# Changing a nanobody's interface with a bacterial ribonuclease domain

A site that mixes charged and hydrophobic side chains poses a chemical problem: a binder must cover the greasy surface without leaving buried charges unpartnered. The target here, a ribonuclease domain-containing protein from the Terrabacteria group, presented such a site, with glutamates and leucines sharing a helix beside strands and loops.

Target sequence: MPIDEERALLDSLKHVDDGTIPNGNLSRRWAIPFRNRYGDLPSGSYREYRVAPPLGITNAGPRRIVKNIDTGEVYYTWTHYEDAGEPAFVRIR

Starting nanobody (VHH) sequence: QVQLQESGGGSVQAGGSLKLSCAASGRTISSLSVGWFRQAPGQDREFVATIGSLGLILYADSVKGRFTISRDNAKNTGYLQMNSLKPEDTAVYYCAAALRFPGPRIRLYDYWGQGTQVTVSS

This is the structural model for those sequences.
């Protein structure tokens, strides 16, 4: 059964909020530094978290949560900047 | 198929409030993601807010803290409560819906209302 994007995001958010690590492949490269290389987010110290990819994707996929560890602000991206004309990130909280 | 009809638009003074409604038919609103977009003259249509079928809510930064998206499953209707309105909020507001969670991605919304005008005077 394909995993719904909303469910995948909510599942990862629970781990981010609780400070826990998901089981399986999502635990790989969990809470790693995010460089904010293109300046799409305000200046700050960020961590990157995985969100389950779309069905049929064999790698980590394009979906990430990015958290500012200084402020607690949390962002979501679904494309890793691949779609022109849409925001690279949306703020969750 | 899903049909959407917006209502509640109008003219208000800056600092005022309006509540927009989006009546859905053809499918229960609880199974949909519902979004609000707006378009000012000469501008591209832009994301305002969305609520997913599981209850995840996202807002554009420009409206966060002033606007509240909600839905009433018994009335099959989505809502956008707009407080502390500014002249910059003047636009045609569109309700949109999808079966999956599109977030702010306008191209992923399959169903659209006809729009309702909101005008905020200084």
């Amino acid at each position: 059964m394909p995993i719904d994007e909303e469910r995948a995001l909510l599942d990862s958010l629970k781990h981010v909020d609780d400070g826990t690590i998901p089981n399986g492949n999502l635990s790989r490269r969990w809470a790693i530094p995010f460089r904010n290389r293109y300046g799409d987010l305000p200046s700050g110290s960020y961590r990157e978290y995985r969100v389950a990819p779309p069905l049929g994707i064999t790698n980590a996929g394009p979906r990430r949560i990015v958290k500012n560890i200084d402020t607690g602000e949390v962002y979501y991206t679904w494309t890793h900047y691949e779609d022109a004309g849409e925001p690279a990130f949306v703020r969750i909280r | 198929q899903v049909q959407l009809q917006e209502s509640g638009g109008g003219s208000v003074q800056a600092g005022g409030s309006l509540k927009l409604s989006c009546a859905a038919s053809g499918r229960t609103i609880s199974s949909l993601s519902v979004g609000w977009f707006r378009q000012a003259p000469g501008q591209d249509r832009e994301f305002v807010a969305t609520i997913g079928s599981l209850g995840l809510i996202l807002y554009a930064d420009s409206v966060k803290g002033r606007f509240t998206i909600s839905r009433d499953n018994a009335k099959n209707t989505g809502y956008l409560q707009m407080n502390s309105l500014k002249p910059e909020d003047t636009a045609v507001y569109y309700c949109a819906a999808a079966l999956r969670f599109p977030g702010p991605r306008i191209r992923l919304y399959d169903y659209w209302g006809q729009g309702t005008q909101v005008t905020v005077s200084s």

All structures and binding outcomes described here were computed, not measured. Residues are numbered sequentially along each chain, not by an antibody scheme.

In the starting model, the binder's CDR2 backbone, from Ser53 to Leu56, hydrogen-bonded to target Glu6. Binder Leu54 and Leu56 lay against the helix, and binder Leu58 against target Val90 and Ile92. The binder's CDR3 contributed Phe101, Pro104 and Arg105.

Round 1. The swap R105F replaced a CDR3 arginine that formed a salt bridge with target Glu5 and rested against target Trp78 and Glu86. The variant was predicted to be affinity-lowering. No reliable bound arrangement emerged. Phenylalanine could plausibly lie against tryptophan, but it offered no charge to complement the glutamates.

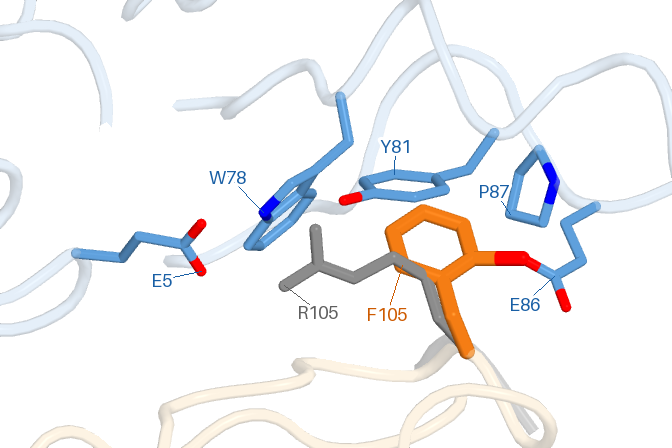
R105F near target Glu5, Trp78 and Glu86, with the old side chain gray, the new one orange and target residues blue. The close-ups each come from a single predicted structure, whose polar contacts are dashed; the description keeps to bonds found in a majority of the models.

Round 2. A change was made to the binder's CDR2: G52P, at a glycine that only grazed target Glu6. The predicted outcome for binding was a decline. Proline pressed against Glu6, so added contact was not enough. Its rigid ring may have strained the loop or crowded the glutamate.

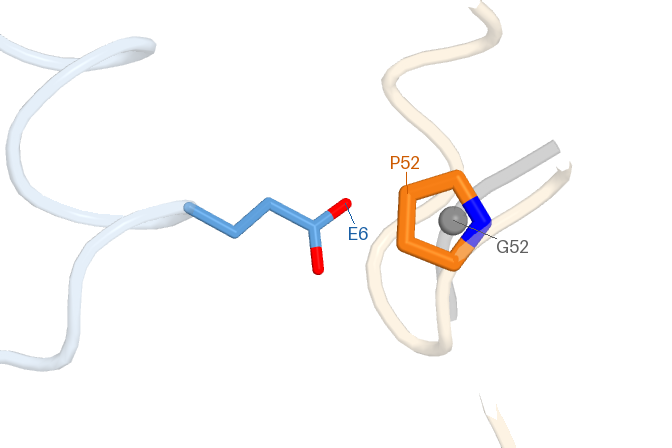
G52P beside target Glu6.

Round 3. L56E and R105E were made together. Binder Leu56 had lain against target Glu6, Leu9 and Leu10, while binder Arg105 had paired with target Glu5. The combination was predicted to impair binding severely, and the binder could not be placed with confidence. Both swaps put negative charge near target glutamates, suggesting repulsion, though their effects could not be separated.

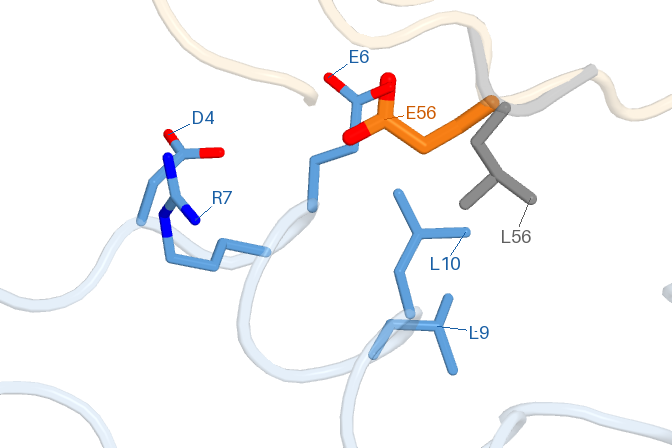
L56E laid onto the earlier design's pose, with target Glu6, Leu9 and Leu10.

Round 4. Y59D replaced a CDR2 tyrosine that brushed target Arg91. The variant was predicted to be affinity-enhancing and was carried forward as the best design so far. Binder Asp59 only skimmed target Val90 and Arg91, but binder Lys64 gained a hydrogen bond to the Arg91 backbone, while binder Pro104 lost its contact with Val90. An acid probably suited the nearby positive charge better than tyrosine did.

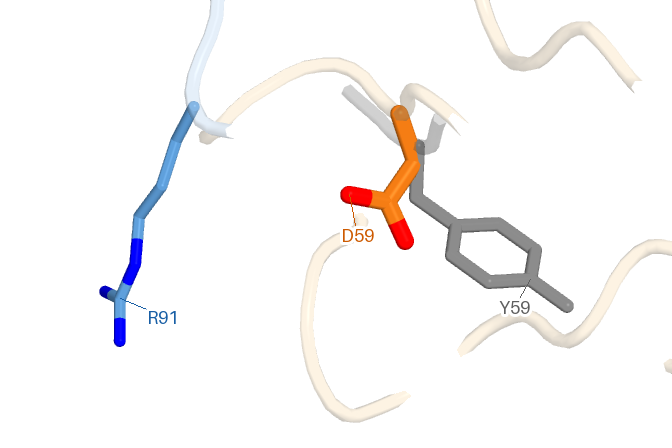
Y59D beside target Arg91.

Round 5. F101W enlarged a CDR3 aromatic residue that, in the best design so far, rested on target Glu6. The computed outcome for binding was an improvement, and the swap was kept alongside Y59D. Tryptophan reached target Glu5 and Tyr76 as well as Glu6. Its broader ring system probably covered surface that phenylalanine had left open.

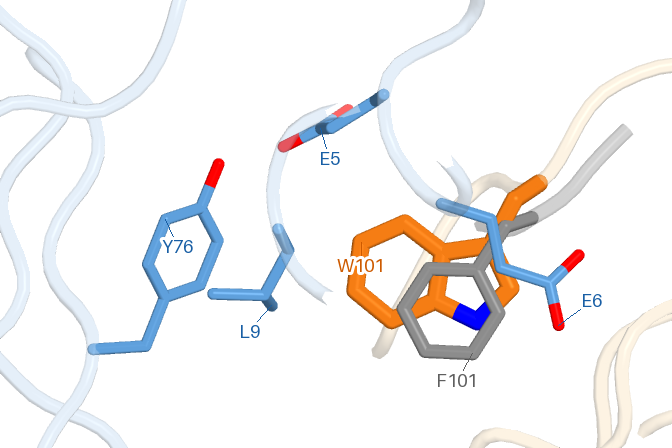
F101W among target Glu5, Glu6, Leu9 and Tyr76.

Round 6. L56H changed the CDR2 leucine that covered target Glu6, Leu9 and Leu10. It was predicted to impair binding greatly. The binder adopted a different pose, with its His56 touching target Leu10 and hydrogen-bonding to the backbone of target Ile92, while its backbone bond to Glu6 disappeared. A polar ring seemed a poor match for this leucine-lined surface.

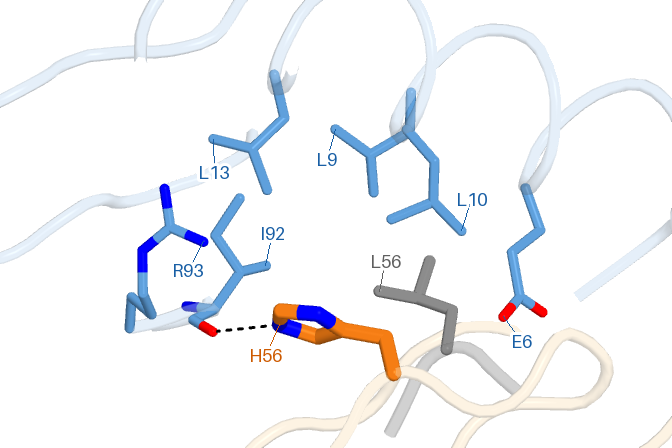
L56H with target Glu6, Leu9, Leu10 and Ile92.

Round 7. L56Y and R105T altered both the binder's leucine on the target helix and its arginine paired with target Glu5. The variant was predicted to be strongly affinity-lowering. Its position on the target was uncertain. Threonine could not reproduce the salt bridge, and tyrosine brought a hydroxyl toward hydrophobic surface, so either might have contributed.

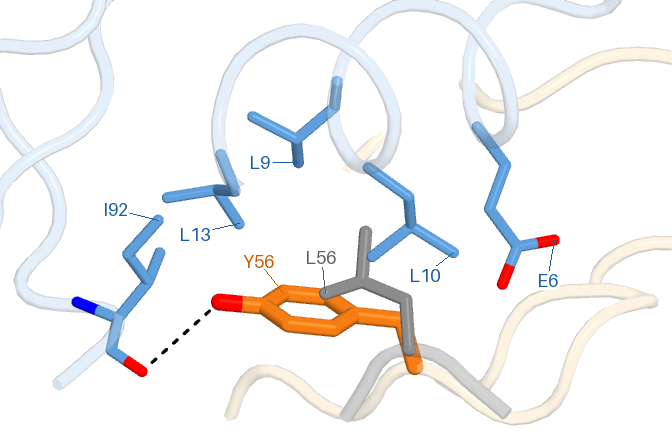
L56Y with target Leu9, Leu10, Leu13 and Ile92.

Round 8. G52L and L54E were combined in CDR2, where Gly52 had lightly touched target Glu6 and Leu54 had lain across target Glu6, Arg7 and Leu10. The predicted outcome for binding was a steep decline. No dependable pose was found. Crowding at position 52 and an acid near Glu6 were both plausible causes, but neither was isolated.

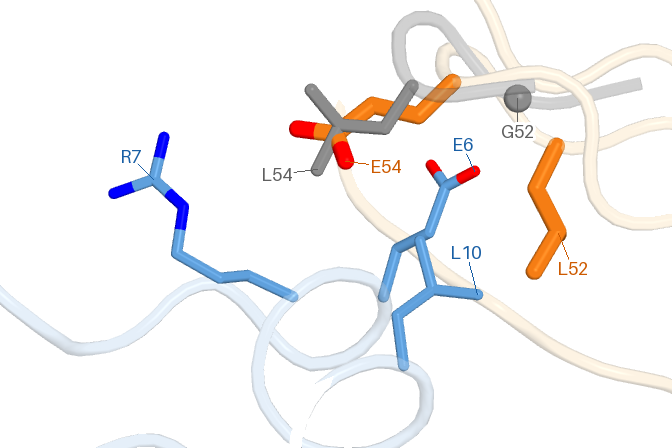
G52L and L54E near target Glu6, Arg7 and Leu10.

Round 9. G52L was paired with S53D, replacing the binder's glycine next to target Glu6 and a serine whose backbone bonded to that glutamate. The pair was expected to impair binding severely. The model gave no trustworthy contacts. Leucine may have distorted the loop, or aspartate may have repelled Glu6.

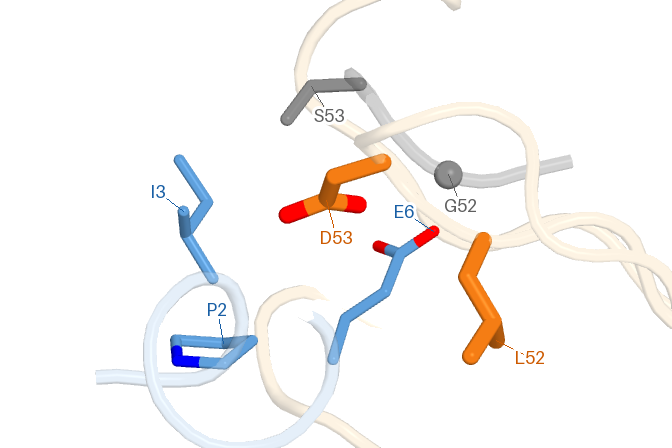
G52L and S53D near target Pro2, Ile3 and Glu6.

Round 10. G52K put a long, positive side chain on the binder where glycine had skimmed target Glu6. The variant was computed to be strongly affinity-lowering. Lysine touched target Met1 and Glu6 and hydrogen-bonded to the Met1 backbone, but the pose shifted. Despite other new contacts, binder Leu54 left target Leu10, binder Trp101 left target Glu5, and binder Lys64 lost its bond to target Arg91. As with proline, there seemed to be too little room for a side chain.

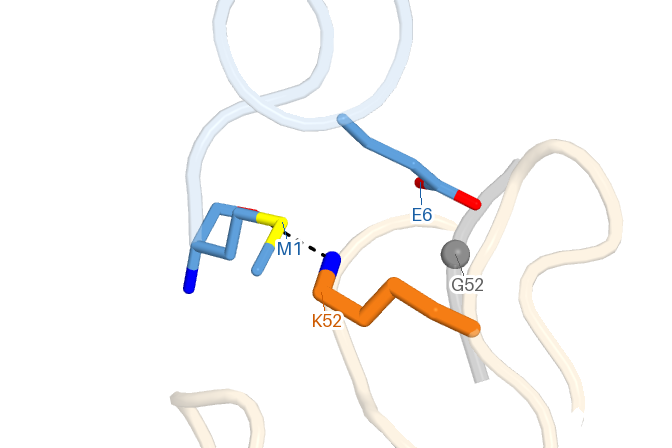
G52K with target Met1 and Glu6.

Round 11. L56P and R107I replaced the CDR2 leucine whose backbone bonded to target Glu6 and a CDR3 arginine that formed salt bridges with target Asp83 and Glu86. The modelled outcome for binding was a large decline, with no convincing placement of the binder. Proline lacks the amide hydrogen needed to donate a backbone hydrogen bond, a possible explanation, although it was not tested alone.

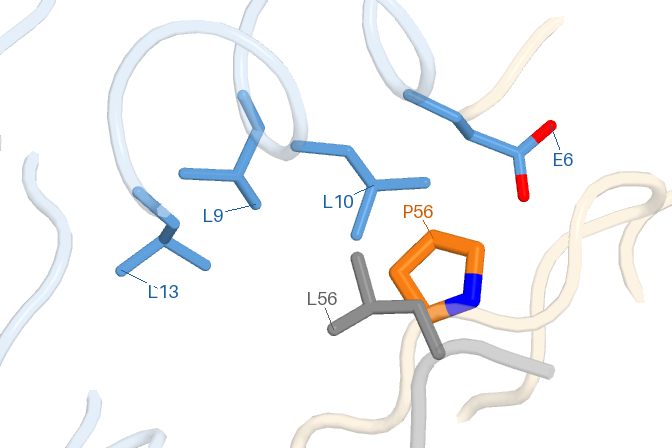
L56P with target Glu6, Leu9, Leu10 and Leu13.

Round 12. R105N shortened and neutralized the binder residue that paired with target Glu5 and leaned on target Trp78 and Glu86. It was predicted to impair binding greatly. Asparagine kept the Trp78 contact and hydrogen-bonded to Glu86, and a shift in pose brought binder Trp101 onto target Leu9 and binder Pro104 onto target Val90. These gains apparently could not replace the salt bridge, which fitted the result for R105F.

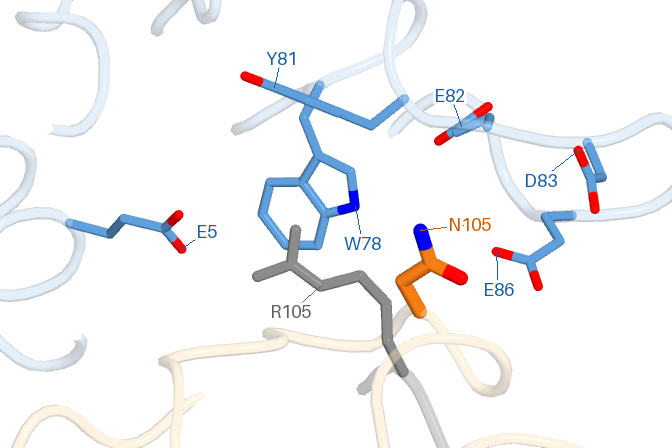
R105N near target Glu5, Trp78 and Glu86.

Round 13. L56F placed an aromatic ring where the binder's leucine met target Glu6, Leu9 and Leu10. The variant was predicted to be roughly affinity-preserving and was not carried forward. Phenylalanine kept those contacts and the backbone bond, and also reached target Leu13 and Ile92. Meanwhile, binder Arg105 came close to the like charge of target Arg63, which may have offset the extra packing.

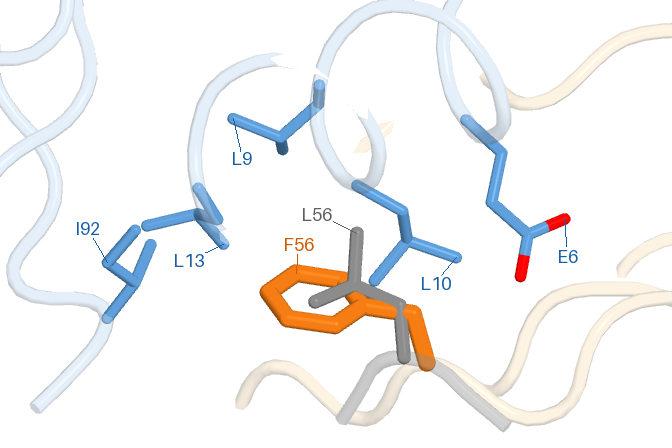
L56F among target Leu9, Leu10, Leu13 and Ile92.

Round 14. L56Y was made alone, at the same binder leucine against target Glu6, Leu9 and Leu10. The predicted outcome for binding was a sharp decline, and the bound arrangement was unresolved. Tyrosine differs from the tolerated phenylalanine only by a hydroxyl, so that group probably lacked either room or a hydrogen-bonding partner.

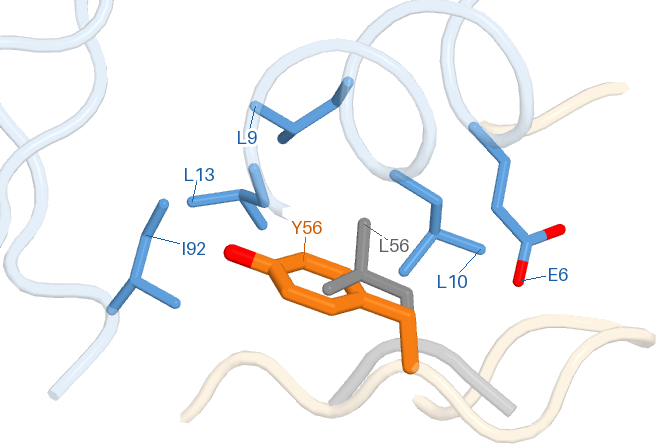
L56Y laid onto the earlier design's pose, with target Leu9, Leu10, Leu13 and Ile92.

Round 15. L54R replaced the CDR2 leucine spanning target Glu6, Arg7 and Leu10. It was computed to impair binding severely. No reliable contacts could be read. Although arginine might have attracted Glu6, it would also have approached Arg7 and made a poorer hydrophobic partner for Leu10.

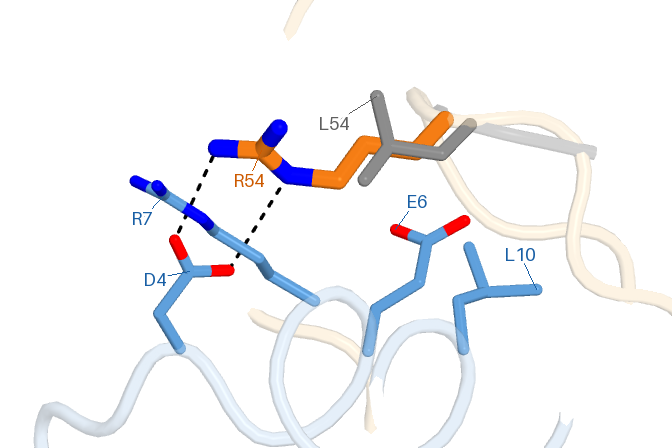
L54R near target Glu6, Arg7 and Leu10.

Round 16. R107D reversed the charge of the CDR3 arginine paired with target Asp83 and Glu86. The variant was predicted to be about affinity-preserving, and the best design so far kept its arginine. Aspartate made no persistent contact with the target. The lost salt bridges apparently contributed little, perhaps because water could satisfy these charges just as well.

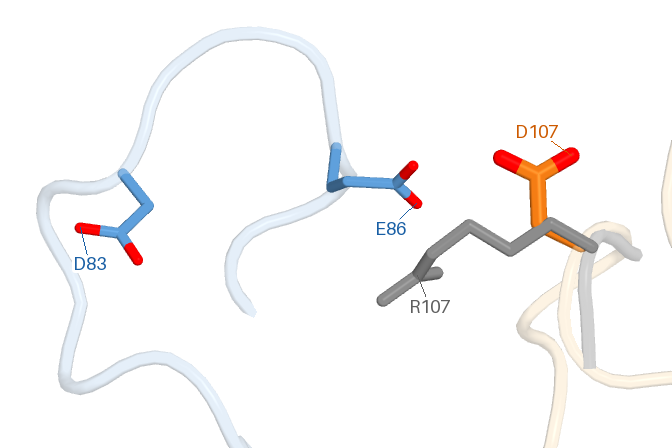
R107D with target Asp83 and Glu86.

Round 17. L58H and R107Q changed a CDR2 leucine resting on target Ile92 and the binder's arginine facing target Asp83 and Glu86. The computed outcome for binding was a large decline, and no pose could be trusted. Since position 107 had tolerated even a charge reversal, a bulky polar histidine beside Ile92 was the likelier cause, though this remained an inference.

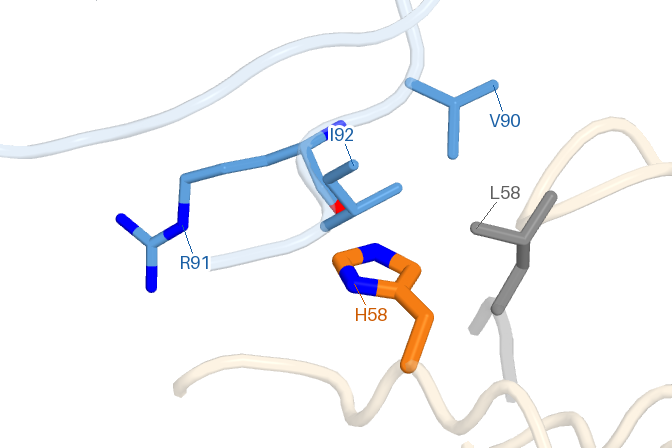
L58H beside target Val90, Arg91 and Ile92.

Round 18. S53Q and L58G were combined in CDR2, where the serine's backbone bonded to target Glu6 and the leucine rested on target Ile92. The pair was predicted to improve binding, and both swaps entered the best design so far. Binder Gln53 kept the backbone bond, while binder Gly58 only brushed the target strand from Val90 to Ile92. Binder Asp59 gained a salt bridge and a backbone-to-backbone hydrogen bond with target Arg91, and binder Phe47 settled against Val90. Binder Lys64 lost its hydrogen bond to Arg91 but also escaped a close approach of like charges. Removing the leucine may have let the strand come nearer, although neither swap was tested alone.

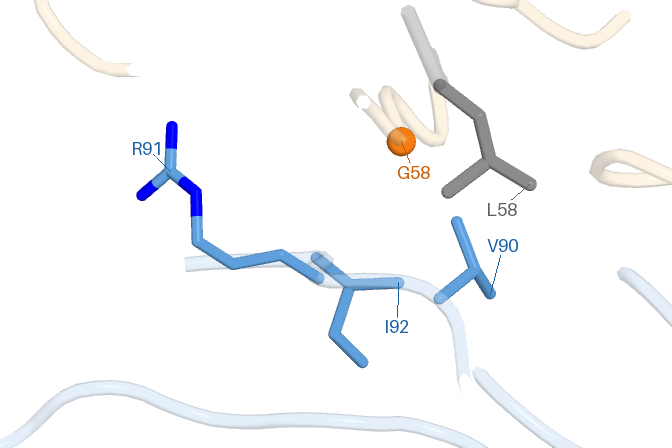
L58G beside target Val90, Arg91 and Ile92.

Round 19. L54K and L56K replaced the CDR2 leucines that together covered target Glu6, Arg7, Leu9, Leu10 and now Ile92. The variant was predicted to be strongly affinity-lowering, with no well-defined bound position. Burying lysines against hydrophobic surface probably cost more than any attraction to Glu6 could repay.

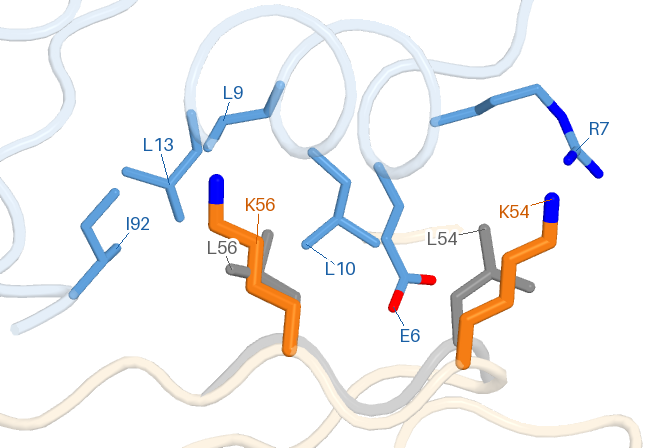
L54K and L56K laid onto the earlier design's pose, with target Glu6, Arg7, Leu9 and Leu10.

The best design overall came from round 18 and carried S53Q, L58G, Y59D and F101W. It was predicted to bind far better than the starting nanobody, with moderate confidence in the modelled interface.

Final sequence: QVQLQESGGGSVQAGGSLKLSCAASGRTISSLSVGWFRQAPGQDREFVATIGQLGLIGDADSVKGRFTISRDNAKNTGYLQMNSLKPEDTAVYYCAAALRWPGPRIRLYDYWGQGTQVTVSS

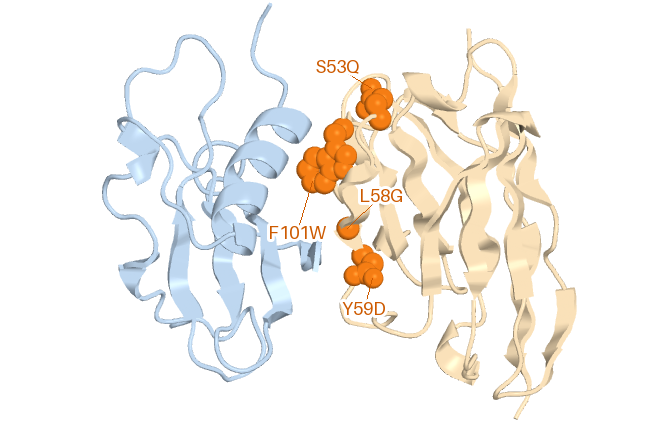
The final complex, with the target pale blue, the binder pale orange and side chains that differ from the start as orange spheres.

Taken together, the predictions favored a binder whose backbone at positions 53 to 56 held target Glu6 while hydrophobic side chains covered the adjoining helix. That meant glycine at binder position 52, leucine at 54, and leucine or phenylalanine at 56. In CDR3, they favored tryptophan at 101, against the helix and target Tyr76, and arginine at 105, reaching target Glu5 and Trp78. Binder Pro104, never varied, lay on target Trp78 and Val90, while the charge at binder position 107 appeared to matter little.

Along the target strand, the predictions favored aspartate at binder position 59, facing target Arg91, and glycine at 58 in combination with glutamine at 53. The binder's framework added Phe47 against target Val90 and a salt bridge from Lys64 to target Glu73. The changes they disfavored were added bulk at binder position 52, charge at 54, polar or charged groups at 56, and loss of the arginine at 105.